The target, a bacterial rhodanese domain-containing protein, presents a surface where acidic side chains sit beside nonpolar ones and exposed loop backbone. A binder has to cover the nonpolar atoms while compensating the polar groups for the water they lose. Structures here are computed, and every binding outcome is judged from them rather than measured.

Target: MANHSDDFLKLAAEAKSRIRQVSPVEAEQLVDQGALLLDVRERDEFERGHLDGATHMSRGILEMHIGELAANKATPIVCYCGGGNRGALAAESLQRMGYTQVVSIEGGLAACNTQKD

Starting nanobody: QVQLVETGGGLVQPGGSLRLSCAASGFIFSNWYIGWARQVPGKGLEWVSYIRYDGVTGYQSSVKGRFTISRDNAKSTVYLQMNSLKPEDTAVYYCARGRPFSKGRSSVSDYSYWGQGTQVTVSS

Predicted complex (target, then binder):
Amino acid sequence: MANHSDDFLKLAAEAKSRIRQVSPVEAEQLVDQGALLLDVRERDEFERGHLDGATHMSRGILEMHIGELAANKATPIVCYCGGGNRGALAAESLQRMGYTQVVSIEGGLAACNTQKD
Amino acid sequence: QVQLVETGGGLVQPGGSLRLSCAASGFIFSNWYIGWARQVPGKGLEWVSYIRYDGVTGYQSSVKGRFTISRDNAKSTVYLQMNSLKPEDTAVYYCARGRPFSKGRSSVSDYSYWGQGTQVTVSS
């Protein structure tokens, strides 16, 4: 029961080693320049608050539906979740599908909310 | 490419009304907050109103109660209904798309893409 989080963290760390993570500042620049911003959390998390401009695409439906938003595999995509782990897993999955410009926000929504202007 | 096109400006007498439209394209309109700002003669650009993706709105104090912002996501269009117009409302009005990670919505620095503007003149 308690070891679920350890196995999850190992999986997420492997994903992070295979994908590019970006800061909230870098992510904002990419999104402002046209990158697709994906919130890969669950619906209830999204409804409680999310980044402006984000499309909700939970990890459970991501691979099935991403082609509807990003048919071109060169489409820049920024993934995020609450803390950065699920976002990295999502980015890795999209890379495996052939998306060539996928990144995840390091530290997720929490890092975006602690960013001061 | 992101485009915002304002229409509906014109000449109107004090106390009159105008409805501005902002047609948007090149982005997933329903995900973004949109704002209006204005360039008053002899002054800088000032924020007027915003509308969030979920319909929550905000207004500058000088227009609150007189102006109403609304959106039609099916038409990718934002509207600004301006009632009880005063000579001080004379300006070029711009619509703009919000910055994705902005912490506020009530400053012109919270917006990154701007339309070309439409002139509103309130005069006898």

Numbering is sequential along each chain, without an antibody scheme. Mutations are always in the binder, and each trial modifies the template, meaning the best design so far.

## Trial 1: Y53D, P100Y

Tyr53 in CDR2 hydrogen-bonds to target His50, and Pro100 in CDR3 rests against helical target residues Glu28, Val31 and Asp32. The Y53D and P100Y substitutions sharply reduce predicted affinity. Asp53 finds no partner, while Tyr100 trades target Asp32 for Ala27. Added negative charge or a misfitting ring could be responsible.

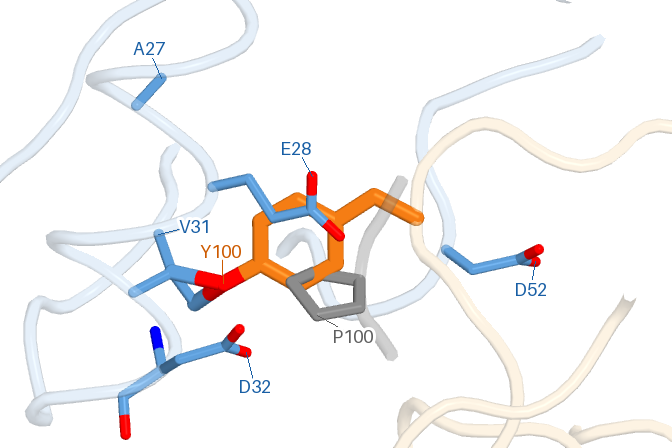
P100Y near target Ala27, Glu28, Val31 and Asp32, with the old side chain gray, the new orange and the target blue. In every panel, a dashed line is a polar contact in that particular model; the discussion ignores those that don't recur across predictions.

## Trial 2: Y33F, V56T

Tyr33 in CDR1 lies against target Asp52; Val56 in CDR2 has no lasting contact. Consider Y33F with V56T, which tends to improve modelled binding and becomes the template. Phe33 keeps its contact and Thr56 stays free. Binder Arg52 gains a salt bridge to target Asp52, and Tyr53 bonds to the His50 backbone, so either mutation may help settle CDR2.

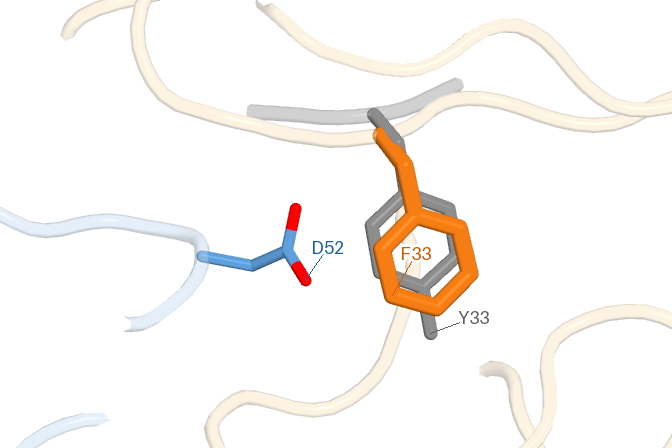
Y33F beside target Asp52.

## Trial 3: P100L, K103P

Pro100 sits on the target helix, and Lys103 in CDR3 hydrogen-bonds to the target's C-terminal Asn113, Gln115 and Asp117. Carrying P100L and K103P, the modelled complex appears far less stable than the template. Leu100 leaves Val31 and Asp32 for Leu37, Pro103 disengages, and binder Phe101 loses target Ala27 and Ile105. Relocating a proline probably reshapes CDR3.

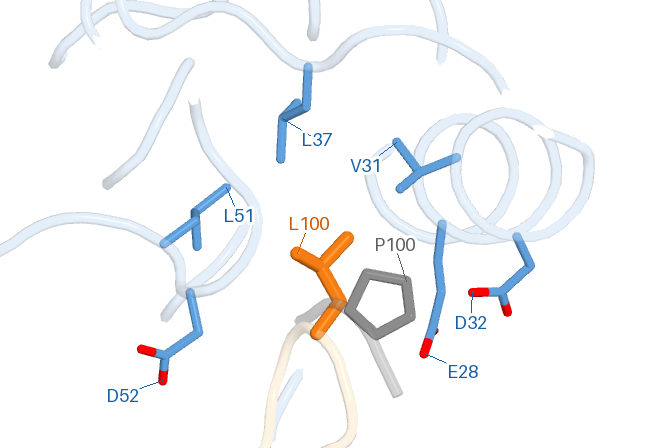
P100L among target Glu28, Val31, Asp32 and Leu37.

## Trial 4: F33Y, K103R, R105Y

Phe33 touches target Asp52, Arg105 in CDR3 pairs with its charge, and Lys103 holds the target's tail. My guess from the prediction is that F33Y, K103R and R105Y leave binding about unchanged, so the template stays. Tyr33 still touches Asp52, Tyr105 hydrogen-bonds to it, and Arg103 keeps only the Gln115 bond. A neutral donor may stand in for the salt bridge.

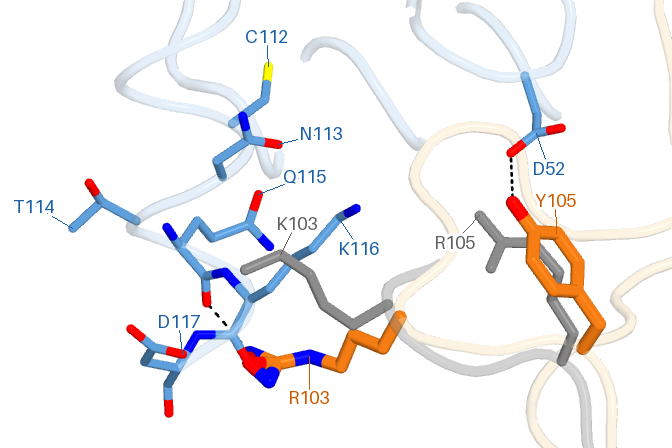
K103R and R105Y with target Asp52 and Cys112 through Asp117.

## Trial 5: N31F, Y53H, R97H

Asn31 in CDR1 hydrogen-bonds along target Gly53 to Thr55, Tyr53 meets target His50, and Arg97 in CDR3 forms a salt bridge with target Asp32. The N31F, Y53H and R97H substitutions greatly reduce predicted affinity. No reliable binding arrangement emerges, so lost polar pairing is only a plausible cause.

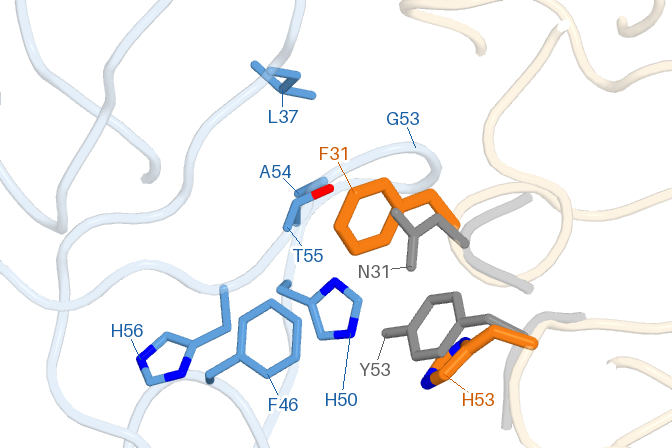
N31F and Y53H, overlaid on the template's pose, near target His50, Gly53, Ala54 and Thr55.

## Trial 6: F33Y, K103P

Phe33 contacts target Asp52, and Lys103 reaches the target's tail. Consider F33Y with K103P, which tends to worsen computed binding. Tyr33 keeps its contact, but Pro103 releases the tail and Pro100 loses target Asp32. Since trial 4 tolerates Tyr33, suspicion falls on proline, which restricts the backbone and cannot donate hydrogen bonds.

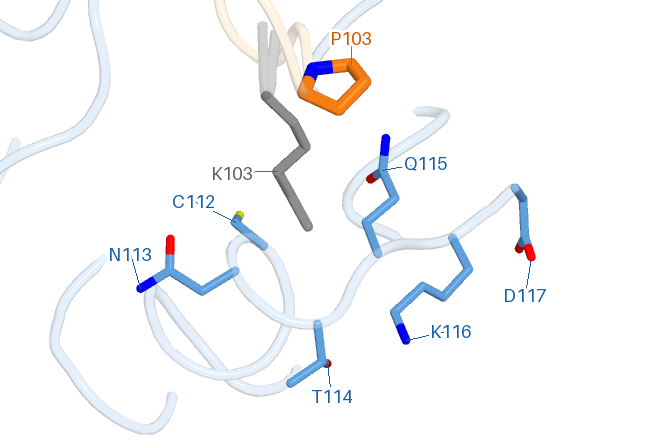
K103P beside target Cys112 through Asp117.

## Trial 7: R52Q, V108T

Binder Arg52 pairs with target Asp52, while Val108 in CDR3 has no regular partner. Carrying R52Q and V108T, the predicted complex appears more stable, and both enter the template. Neither new residue steadily touches the target, and Tyr53 loses its His50 hydrogen bond and Asp52 contact. The contacts do not explain this gain.

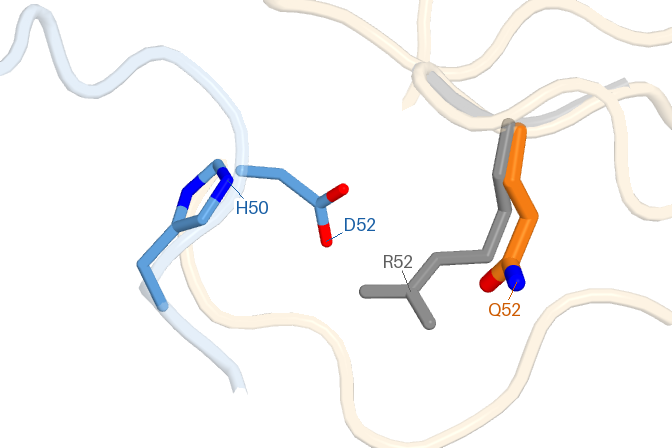
R52Q near target His50 and Asp52.

## Trial 8: F33Y, K103P, S112D

Phe33 meets target Asp52, Lys103 bonds to target Asn113 and Gln115, and Ser112 in CDR3 hydrogen-bonds to target Asp32. I expect from the model that F33Y, K103P and S112D weaken binding severely. The binder cannot be placed with confidence. Repulsion between Asp112 and target Asp32 may compound the cost seen in trial 6.

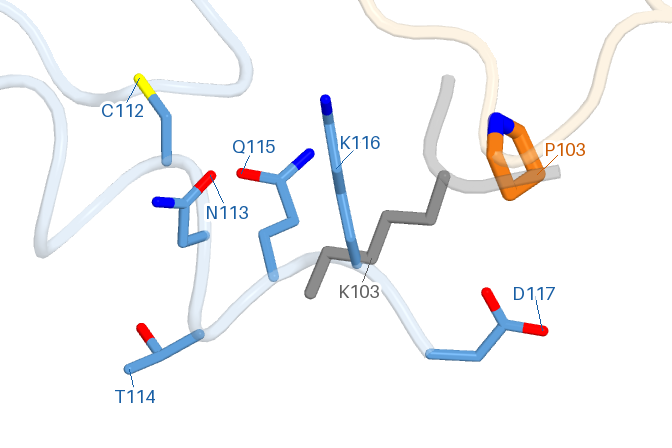
K103P with target Cys112 through Asp117.

## Trial 9: W32F, S106G

Trp32 in CDR1 covers target Val31 and Gly53; Ser106 in CDR3 makes no persistent contact. The W32F and S106G substitutions are roughly neutral for predicted affinity and are not kept. Phe32 retains only Gly53, while Pro100 and Phe101 gain backbone hydrogen bonds to target Asp52 and Glu28, respectively, perhaps offsetting the lost packing.

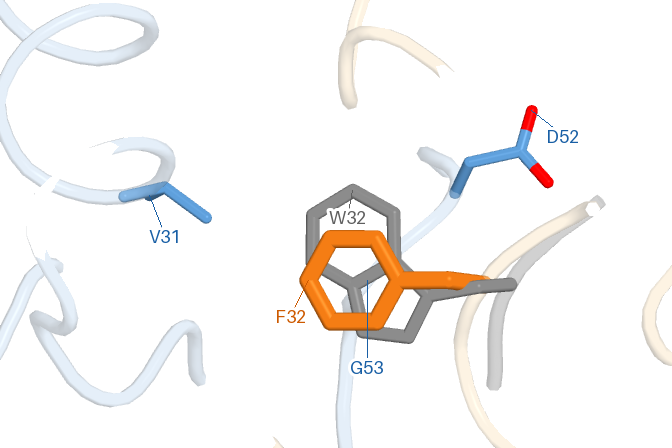
W32F near target Val31, Asp52 and Gly53.

## Trial 10: R99K, S112A

Arg99 in CDR3 forms a salt bridge with target Glu28, and Ser112 bonds to target Asp32. Consider R99K with S112A, which worsens modelled binding greatly. Lys99 only grazes Glu28 and Asp52, and Ala112 loses contact. Lysine's shorter reach and the missing hydroxyl probably leave both helix carboxylates less well paired, though the effects cannot be separated.

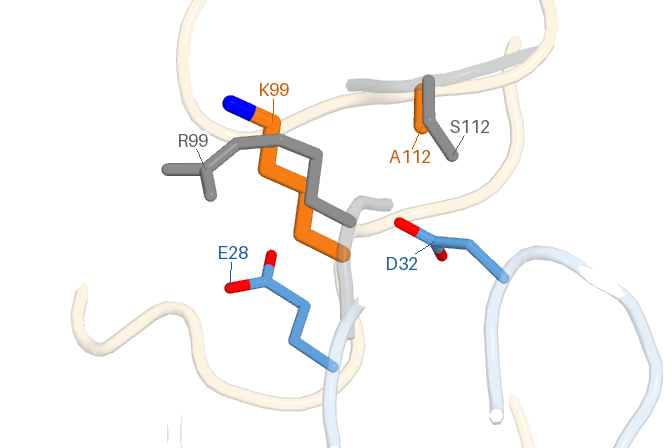
R99K and S112A facing target Glu28 and Asp32.

## Trial 11: Y53S, S112H

Tyr53 leans on target His50, and Ser112 bonds to target Asp32. Carrying Y53S and S112H, the computed complex appears about as stable as the template, which stays. Ser53 loses contact, while His112 both hydrogen-bonds to Asp32 and rests against it. Both mutations may be mild, or they may cancel.

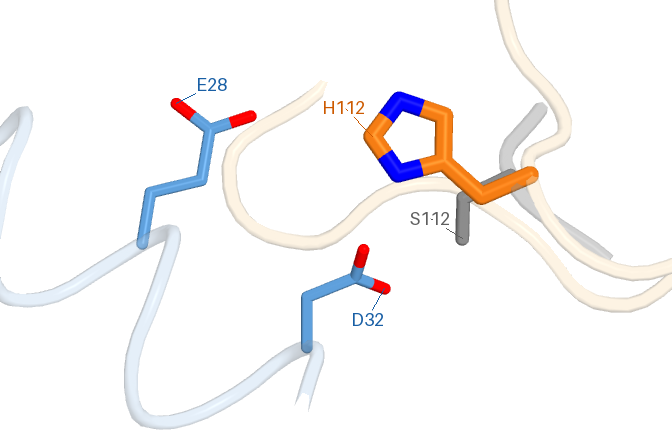
S112H near target Glu28 and Asp32.

## Trial 12: W32F, Q52R, G104F

Trp32 contacts target Val31 and Gly53; Gln52 and CDR3's Gly104 lack steady partners. My reading of the prediction is that W32F, Q52R and G104F strengthen binding, and all three join the template. Phe32 keeps both contacts, Arg52 restores its bridge to target Asp52, and Phe104 brushes target Asp117. Binder Tyr53, Arg97 and Arg99 add contacts with Asp52, Asp32 and Glu28, respectively, suggesting a closer fit that no single mutation can claim.

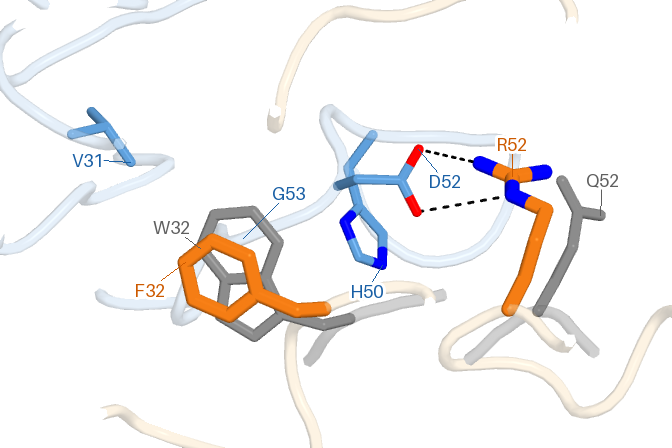
W32F and Q52R with target Val31, His50, Asp52 and Gly53.

## Trial 13: N31G, Y113K

Asn31 bonds to target Gly53 and Thr55, while Tyr113 in CDR3 covers target Asp32 and bonds to its backbone. The N31G and Y113K substitutions reduce predicted affinity. Gly31 keeps just the backbone bond to Gly53, and Lys113 touches Asp32 without a salt bridge. Lost hydrogen bonds likely account for the decline.

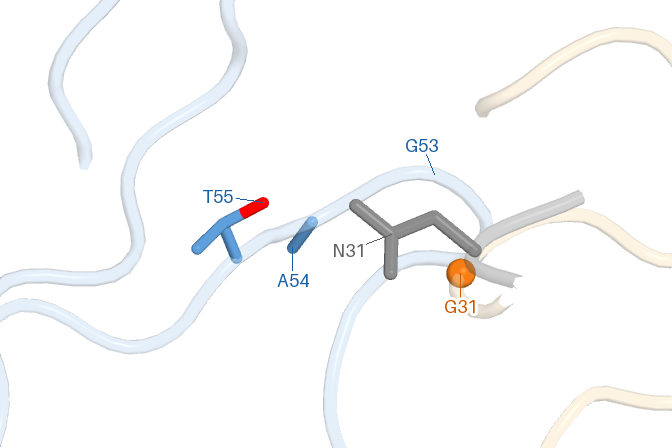
N31G beside target Gly53, Ala54 and Thr55.

## Trial 14: F101Y, S102N, Y113N

Phe101 nestles among target Pro24, Ala27, Glu28, Leu37, Leu51, Ile105 and Cys112. Ser102 skims target Glu28 and Asp52, and Tyr113 holds target Asp32. Consider F101Y, S102N and Y113N, which together make predicted binding much worse. Tyr101 hydrogen-bonds to Pro24 and Glu28 but loses Ala27, Leu37 and Ile105; Asn102 meets Lys116, and Asn113 scarcely reaches Asp32. The hydroxyl may draw the ring out of its nonpolar pocket, with the loss of Tyr113 possibly adding to the cost.

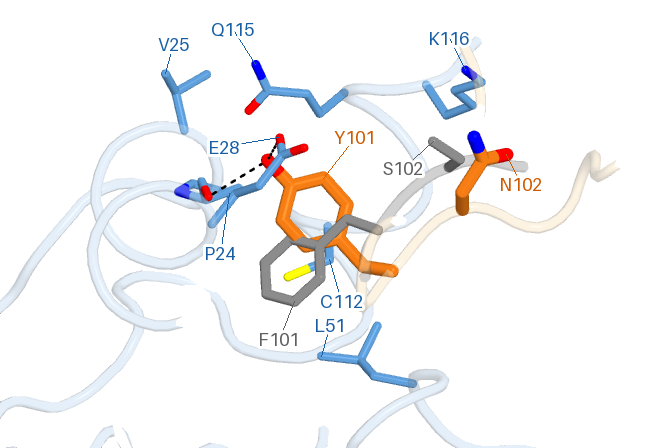
F101Y and S102N among target Pro24, Glu28, Leu51, Cys112 and Lys116.

## Trial 15: F33Y, G98I

Phe33 rests on target Asp52, and Gly98 in CDR3 lightly touches target Asp32. Carrying F33Y and G98I, the modelled complex appears far less stable than the template. Its geometry is too uncertain to assign contacts, but branched isoleucine may crowd the loop's base.

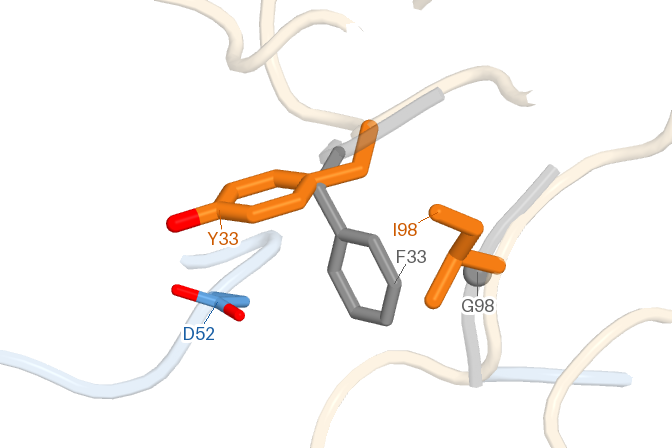
F33Y and G98I with target Asp52.

## The resulting design

The best design comes from trial 12 and carries W32F, Y33F, V56T, G104F and V108T. It is predicted to bind far better than the start, through a confidently modelled interface.

Final sequence: QVQLVETGGGLVQPGGSLRLSCAASGFIFSNFFIGWARQVPGKGLEWVSYIRYDGTTGYQSSVKGRFTISRDNAKSTVYLQMNSLKPEDTAVYYCARGRPFSKFRSSTSDYSYWGQGTQVTVSS

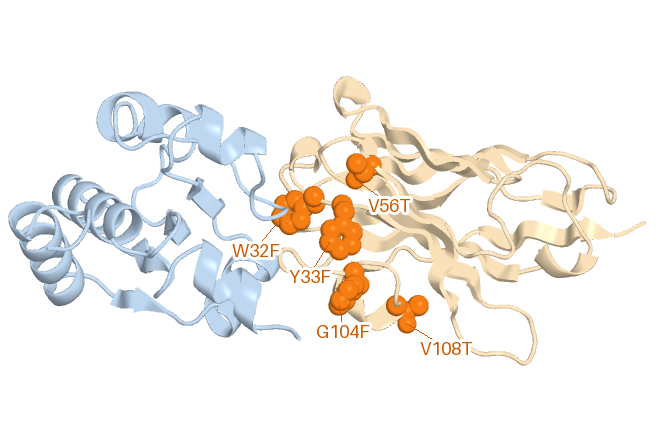
The final complex, with the target pale blue, the binder pale orange and side chains that differ from the start as orange spheres.

The predictions favor a nonpolar ring, binder Phe101, in the target's pocket, with Pro100 on the helix. Around them, binder Arg99 pairs with target Glu28; Arg97, Tyr113 and a hydrogen-bond donor at 112 engage target Asp32; and Phe33, Arg52 and Arg105 surround target Asp52, although neither of those last two arginines appears essential. Binder Asn31 and an aromatic residue at 32 follow the loop at target Gly53, while lysine or arginine at 103 reaches the tail.

With the caveat that mutations always come in groups, the predictions disfavor acidic residues at binder positions 53 and 112, proline at 103, bulk at 98 or 100, a hydroxyl on ring 101, and removing the side chains that hydrogen-bond to the target's acidic helix or Gly53 loop.